# Side-chain changes in a minibinder against a staphylococcal FIVAR domain-containing protein

The target was a FIVAR domain-containing protein from Staphylococcus aureus, possibly a single domain of it. The site comprised a helical face, where small and aliphatic residues lay among charged ones, and an adjoining loop rich in threonine and proline.

Target sequence: KAQVTSAGRVSAANGVEHTATELNTAMTALKRAIADKAETKASGNYVNVDANKRQAYDEKVTAAENIVSGTPTPTLTPSDVTNAETQVTNAKTQLNGNHNLEVAKQ

Starting binder, 69 residues: DEDAKALAKAKAIYMKLLEQYVKALEKKKAELAAEGKSGEEIESVEDHIKEIKELFSQQIKKDEELINN

Predicted starting complex, target first:
Amino acid sequence: KAQVTSAGRVSAANGVEHTATELNTAMTALKRAIADKAETKASGNYVNVDANKRQAYDEKVTAAENIVSGTPTPTLTPSDVTNAETQVTNAKTQLNGNHNLEVAKQ
Amino acid sequence: DEDAKALAKAKAIYMKLLEQYVKALEKKKAELAAEGKSGEEIESVEDHIKEIKELFSQQIKKDEELINN
């Protein structure tokens, strides 16, 4: 049962290092993705966007903040962190309130 | 030697993240005490700190077992 070869131990060590590094990188990216929350919420794109898109952004930011604060418990799965970052970024790109305002003026 | 470096790097990352969470919870505990909150609320935060420490300890032990087994 102890069949780990030298090559197998190198592969396991690389995987352990990669997972921890990936988590660190993902957490940094998530923190960066929510860093402009106050600016975003003050923007015309947020204020004048459809309510469902505004709510979606708010929900994704809250989920991201929970991950960053370790609430209810820390997330140690890098893909969960990167998914949360992507969801924030995608929801932010849906904030098209300036377009809504321009169309209403027509 | 490369195995030891990889494990040490992973442990450093997890310990840094753990330290950040514990520091935030210790600050929350101090704020609750300053607000005159109940001993049960403070004990709940202390229990949470213990749970988080155990979570990270288990992750590090898991990584050690993967490398050594």

All structures and binding effects described here were computed rather than measured.

In the starting model, binder helix 1 ran along the helical face, with salt bridges from binder D3 to target R9 and from binder K9 to target E17. Helix 2 covered target loop residues P72, P74 and L76 and reached target V16. Each step applied one or more swaps to the best design so far, called the parent.

## 1. Position 10

After the swap of A to I at position 10, predicted affinity was lower. The alanine had rested against target V16, whereas the isoleucine variant could not be placed on the target with confidence. There may have been too little room for a larger, branched side chain. The starting design remained the parent.

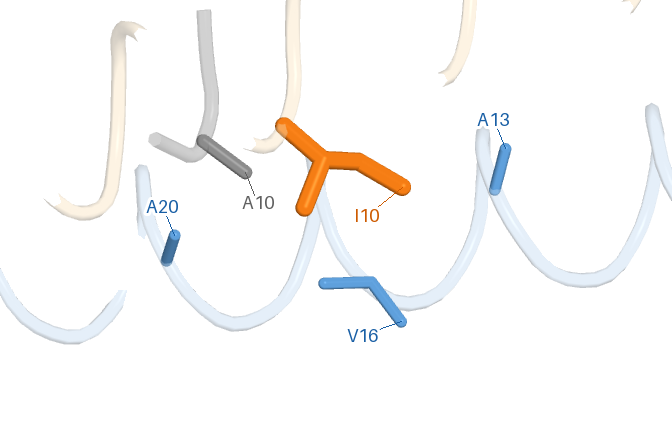
A to I at position 10 near target A13, V16 and A20, with the old side chain gray, the new one orange and target residues blue. Only one of the repeated predictions is pictured each time, with dashes for its possible hydrogen bonds; the discussion ignores those that don't recur across predictions.

## 2. Position 21

Placed in the parent, Y to M at position 21 appeared highly favorable to modelled binding. Methionine kept the tyrosine's contacts with target S69, G70 and P74 but gave up its hydrogen bond to the backbone of target I67. Binder A24 gained contact with target S69, while binder Y14 lost target L23. A flexible aliphatic chain may have fitted the start of the loop better than a rigid ring. The swap was carried forward.

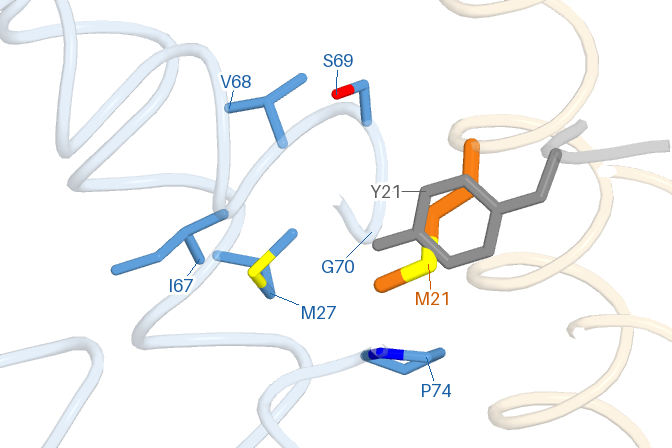
Y to M at position 21, with target M27, I67, V68, S69, G70 and P74.

## 3. Position 25

The predicted consequence of L to T at position 25 was a loss in complex formation. Packing against target S69 gave way to a hydrogen bond with its backbone. Binder L17 reached target N24, but binder F56 lost target P74. The polar bond probably did not repay the lost nonpolar packing, and leucine was retained.

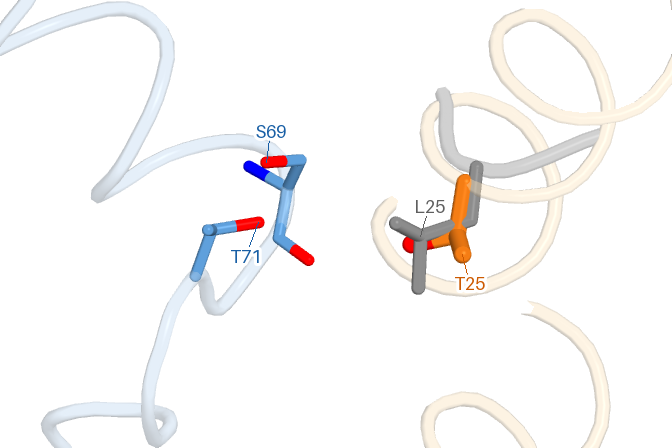
L to T at position 25, with target S69 and T71.

## 4. Position 52

With I to A at position 52, binding was expected to increase relative to the parent. Alanine still touched target P74. Binder Y14 and L55 gained contacts with target L23 and L76, respectively, although binder H48 lost a hydrogen bond to the backbone of target G70. Removing bulk may have let the neighboring side chains settle against the target. This variant became the parent.

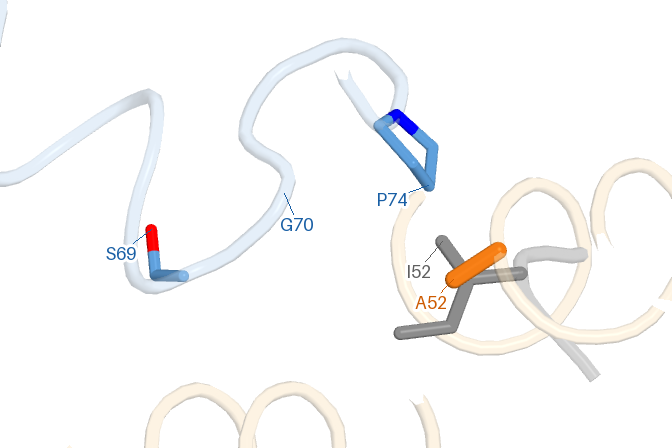
I to A at position 52, with target S69, G70 and P74.

## 5. Position 47

After D to N at position 47, computed affinity was about the same. Neither side chain made a lasting contact with the target, which probably explains why removing the charge mattered little. The parent was kept.

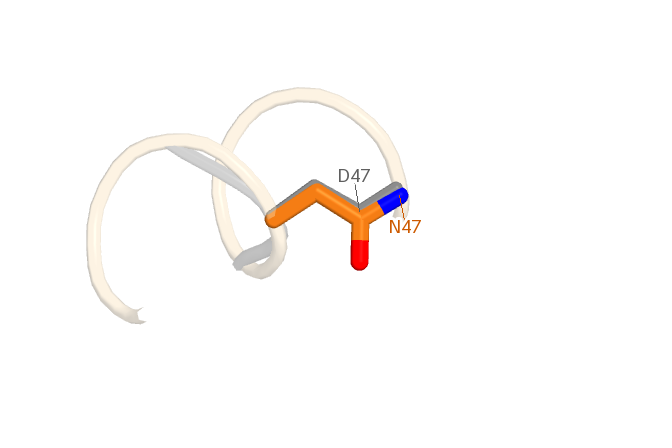
D to N at position 47, with no target residue near enough to draw.

## 6. Position 48

The swap of H to D at position 48 seemed inconsequential for predicted binding. Aspartate preserved the contact with target P72 and added a hydrogen bond to target T71, while binder E51 formed another to target T73. Such bonds compete with water and may have offered little net benefit. The swap was not adopted.

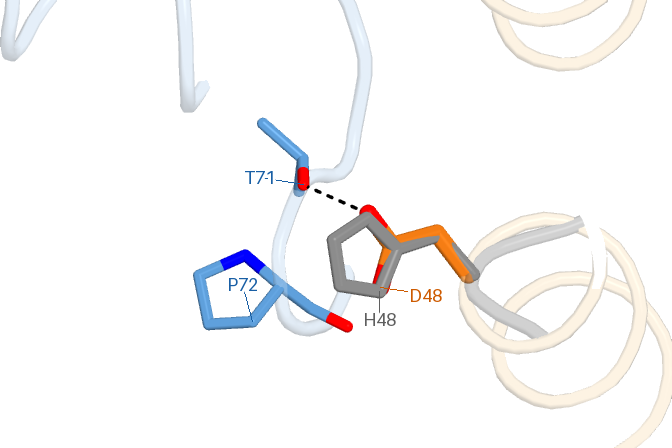
H to D at position 48, with target T71 and P72.

## 7. Position 3

For modelled complex formation, D to E at position 3 made no appreciable difference. The longer acid kept the salt bridge to target R9 and the contact with target A13, and also reached target V10. Binder I67 picked up target A12. These additions brought no evident advantage, so the parent stood.

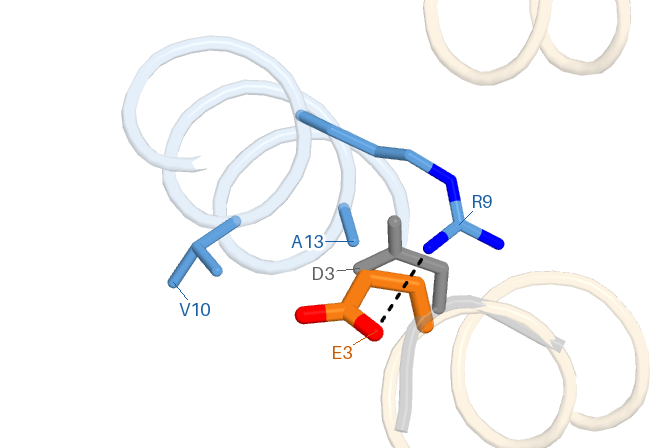
D to E at position 3, with target R9, V10 and A13.

## 8. Position 63

With D to F at position 63, binding was expected to fall sharply relative to the parent. Both residues lay against target V16, but binder I67 lost its own contact with that valine, and binder I13 lost target T21. Although phenylalanine is chemically compatible with valine, its bulk may have displaced the surrounding packing. The swap was rejected.

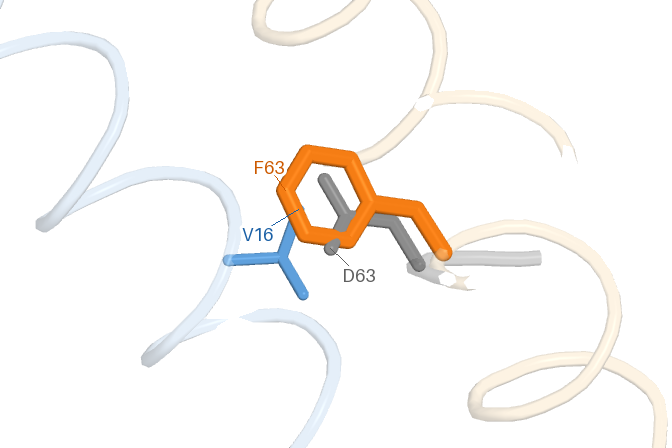
D to F at position 63, with target V16.

## 9. Position 3

After D to N at position 3, predicted affinity was essentially unchanged. The neutral amide touched target V10 and A13 but no longer engaged target R9. The salt bridge from this position therefore appeared dispensable, as surface ion pairs often are. The parent was retained.

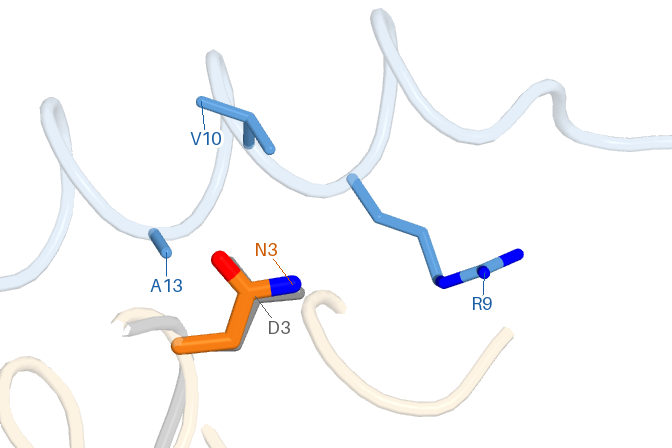
D to N at position 3, with target R9, V10 and A13.

## 10. Positions 6, 21 and 55

Together, A to L at position 6, M to Y at position 21 and L to E at position 55 appeared unfavorable to computed binding. Binder L6 added target N14 to the alanine's contacts, and binder Y21 added target M27 to the methionine's. Binder E55 only grazed target P74 and L76, where leucine had packed. Elsewhere, binder E2 and I67 gained target V10 and A12, while binder D3 and A24 lost target A13 and S69, respectively.

Reversing step 2 and placing a charge beside nonpolar loop residues were both plausible costs, but their effects were not separated. None of the swaps was kept.

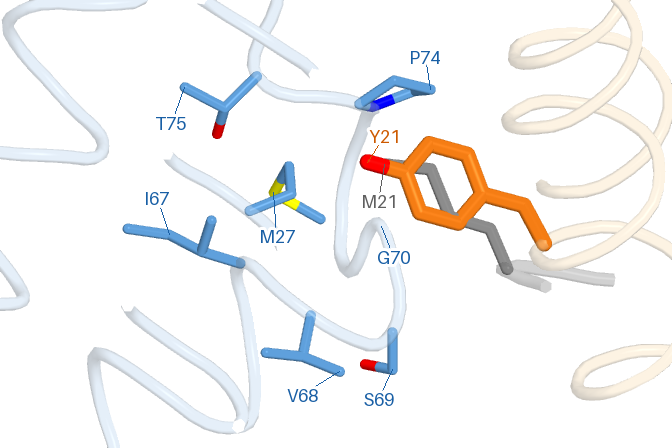
M to Y at position 21, with target M27, I67, V68, S69, G70, P74 and T75.

## 11. Positions 9, 59 and 66

The predicted result of K to D at position 9, Q to N at position 59 and L to E at position 66 was a large loss in complex formation. The salt bridge from binder K9 to target E17 became a close approach of negative charges. Binder N59 still met target L76, but binder E66 only brushed target A12 and V16, whereas leucine had packed against A12. Binder I67 lost target V16, and binder L17 gained target N24.

Repulsion and poorer nonpolar packing could both have contributed, so no single swap could be blamed. The set was discarded.

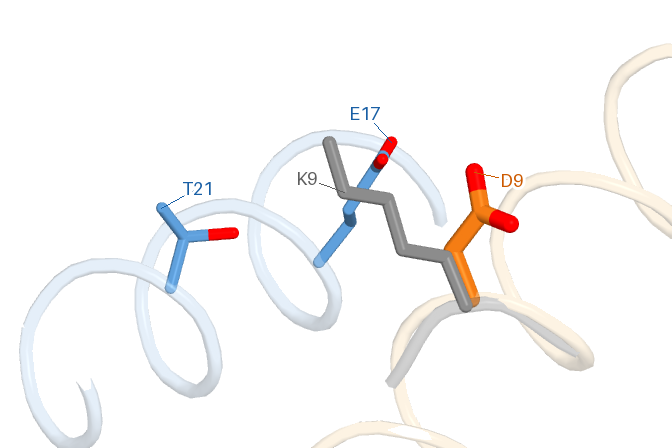
K to D at position 9, with target E17 and T21.

## 12. Positions 3, 24 and 55

With D to A at position 3, A to L at position 24 and L to V at position 55, binding was expected to rise above that of the parent. Binder A3 lay against target R9 and V10 without the former salt bridge. Binder L24 reached target V68 as well as S69, and binder V55 maintained the packing against target P74 and L76. Hydrogen bonds appeared between binder E51 and target T73, and between the backbone of binder I67 and target R9.

The leucine's added nonpolar contact may have helped, but the gain could be assigned only to the combination. All three swaps were carried forward.

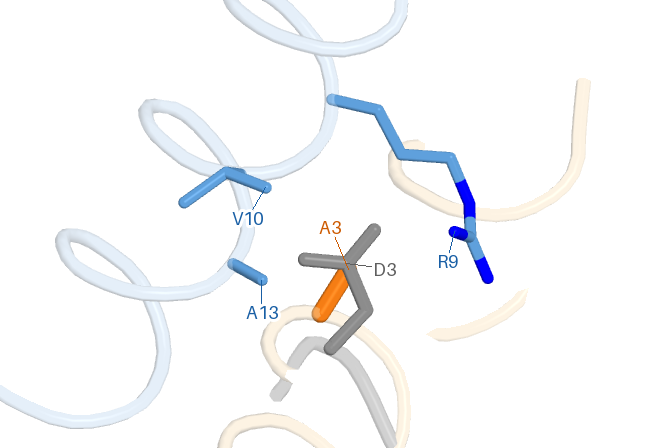
D to A at position 3, with target R9, V10 and A13.

## 13. Position 10

After A to G at position 10, modelled affinity was about the same. Glycine lost the contact with target V16 and only skimmed target E17 and A20. Binder A6 and I67 lost target E17 and V16, respectively, while binder E2 gained target V10. Taken with step 1, this suggested that small size mattered more here than the methyl group's contact. Alanine stayed.

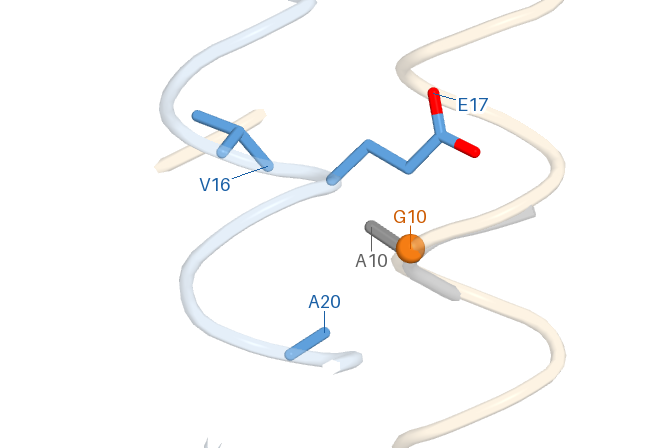
A to G at position 10, with target V16, E17 and A20.

## 14. Position 4

In the parent, A to R at position 4 seemed to have little bearing on predicted binding. Alanine had scarcely reached target R9, and arginine placed a like charge near it, while binder I67 lost target V16. The flexible arginine side chains may have accommodated the repulsion. The swap was not retained.

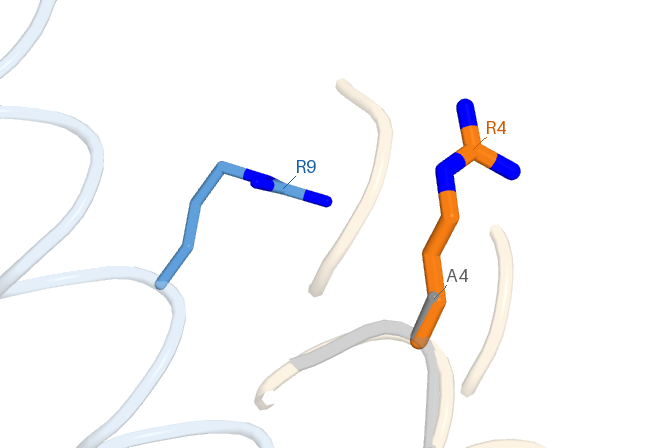
A to R at position 4, with target R9.

## 15. Position 48

The swap of H to Q at position 48 made no clear difference to computed complex formation. Histidine's packing against target T71 and P72 was exchanged for a hydrogen bond to T71. As in step 6, the position appeared to accept different polar residues. The parent was unchanged.

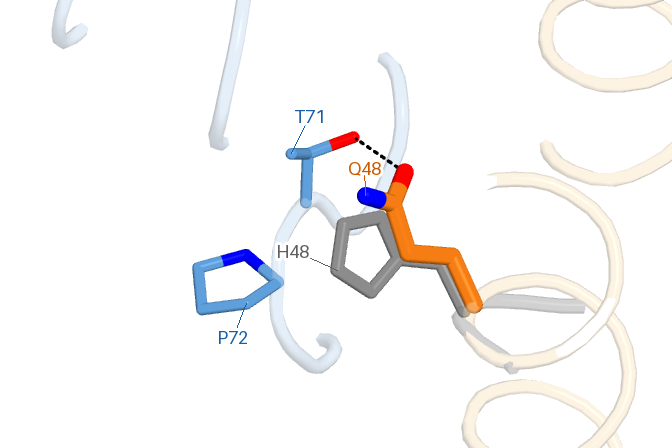
H to Q at position 48, with target T71 and P72.

## 16. Position 4

With A to D at position 4, binding was expected to stay level with the parent. A marginal contact with target R9 became a salt bridge, and binder L25 gained contact with target S69. Since neither charge at position 4 shifted the outcome, this pairing probably contributed little. Alanine was kept.

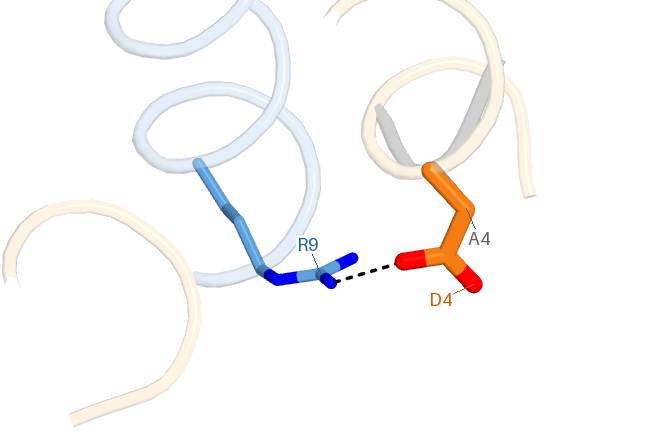
A to D at position 4, with target R9.

## 17. Positions 1, 3 and 21

After D to S at position 1, A to F at position 3 and M to I at position 21, predicted affinity was about the same. Serine gave up the salt bridge from binder D1 to target R9, binder F3 added target A13, and binder I21 preserved the contacts with target S69, G70 and P74. Binder A6, L24 and I67 lost packing against target E17, S69 and R9, respectively. The swaps may have been individually neutral or may have offset each other, and none was adopted.

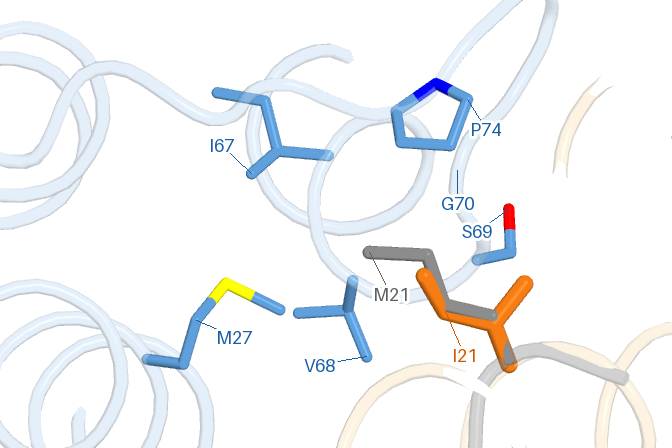
M to I at position 21, with target M27, I67, V68, S69, G70 and P74.

## The resulting design and the target's preferences

The best design came from step 12. It had a confidently modelled interface and was predicted to bind far better than the start, from which it differed by carrying A3, M21, L24, A52 and V55.

Final sequence: DEAAKALAKAKAIYMKLLEQMVKLLEKKKAELAAEGKSGEEIESVEDHIKEAKEVFSQQIKKDEELINN

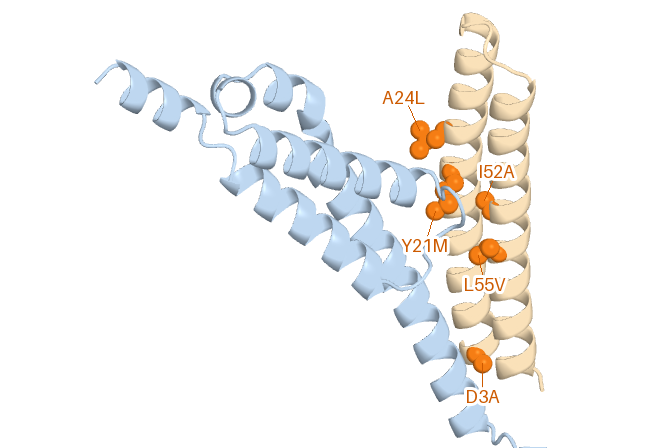
The final complex, with the target pale blue, the binder pale orange and side chains that differ from the start as orange spheres.

Around the target loop, the predictions favored nonpolar side chains of suitable size. The gains traced to single swaps came from methionine in place of tyrosine at binder position 21 and alanine in place of isoleucine at position 52, both beside target P74. Binder L24 against target V68 and binder V55 against target P74 and L76 were supported only as part of a combination. Binder F56 also covered the loop, and binder I13, Y14 and L17 lined the helical face, but these were never varied.

On that face, the predictions favored a small residue at binder position 10 and aspartate over phenylalanine at position 63, both near target V16. Evidence from grouped swaps also supported keeping binder K9 opposite target E17 and binder L66 against target A12. Binder positions 3, 4, 47 and 48 were tolerant, and new hydrogen bonds or salt bridges there brought no predicted benefit.

The predictions argued against bulk beside target V16, against threonine in place of binder L25 and, less certainly, against acidic residues at binder positions 9, 55 and 66.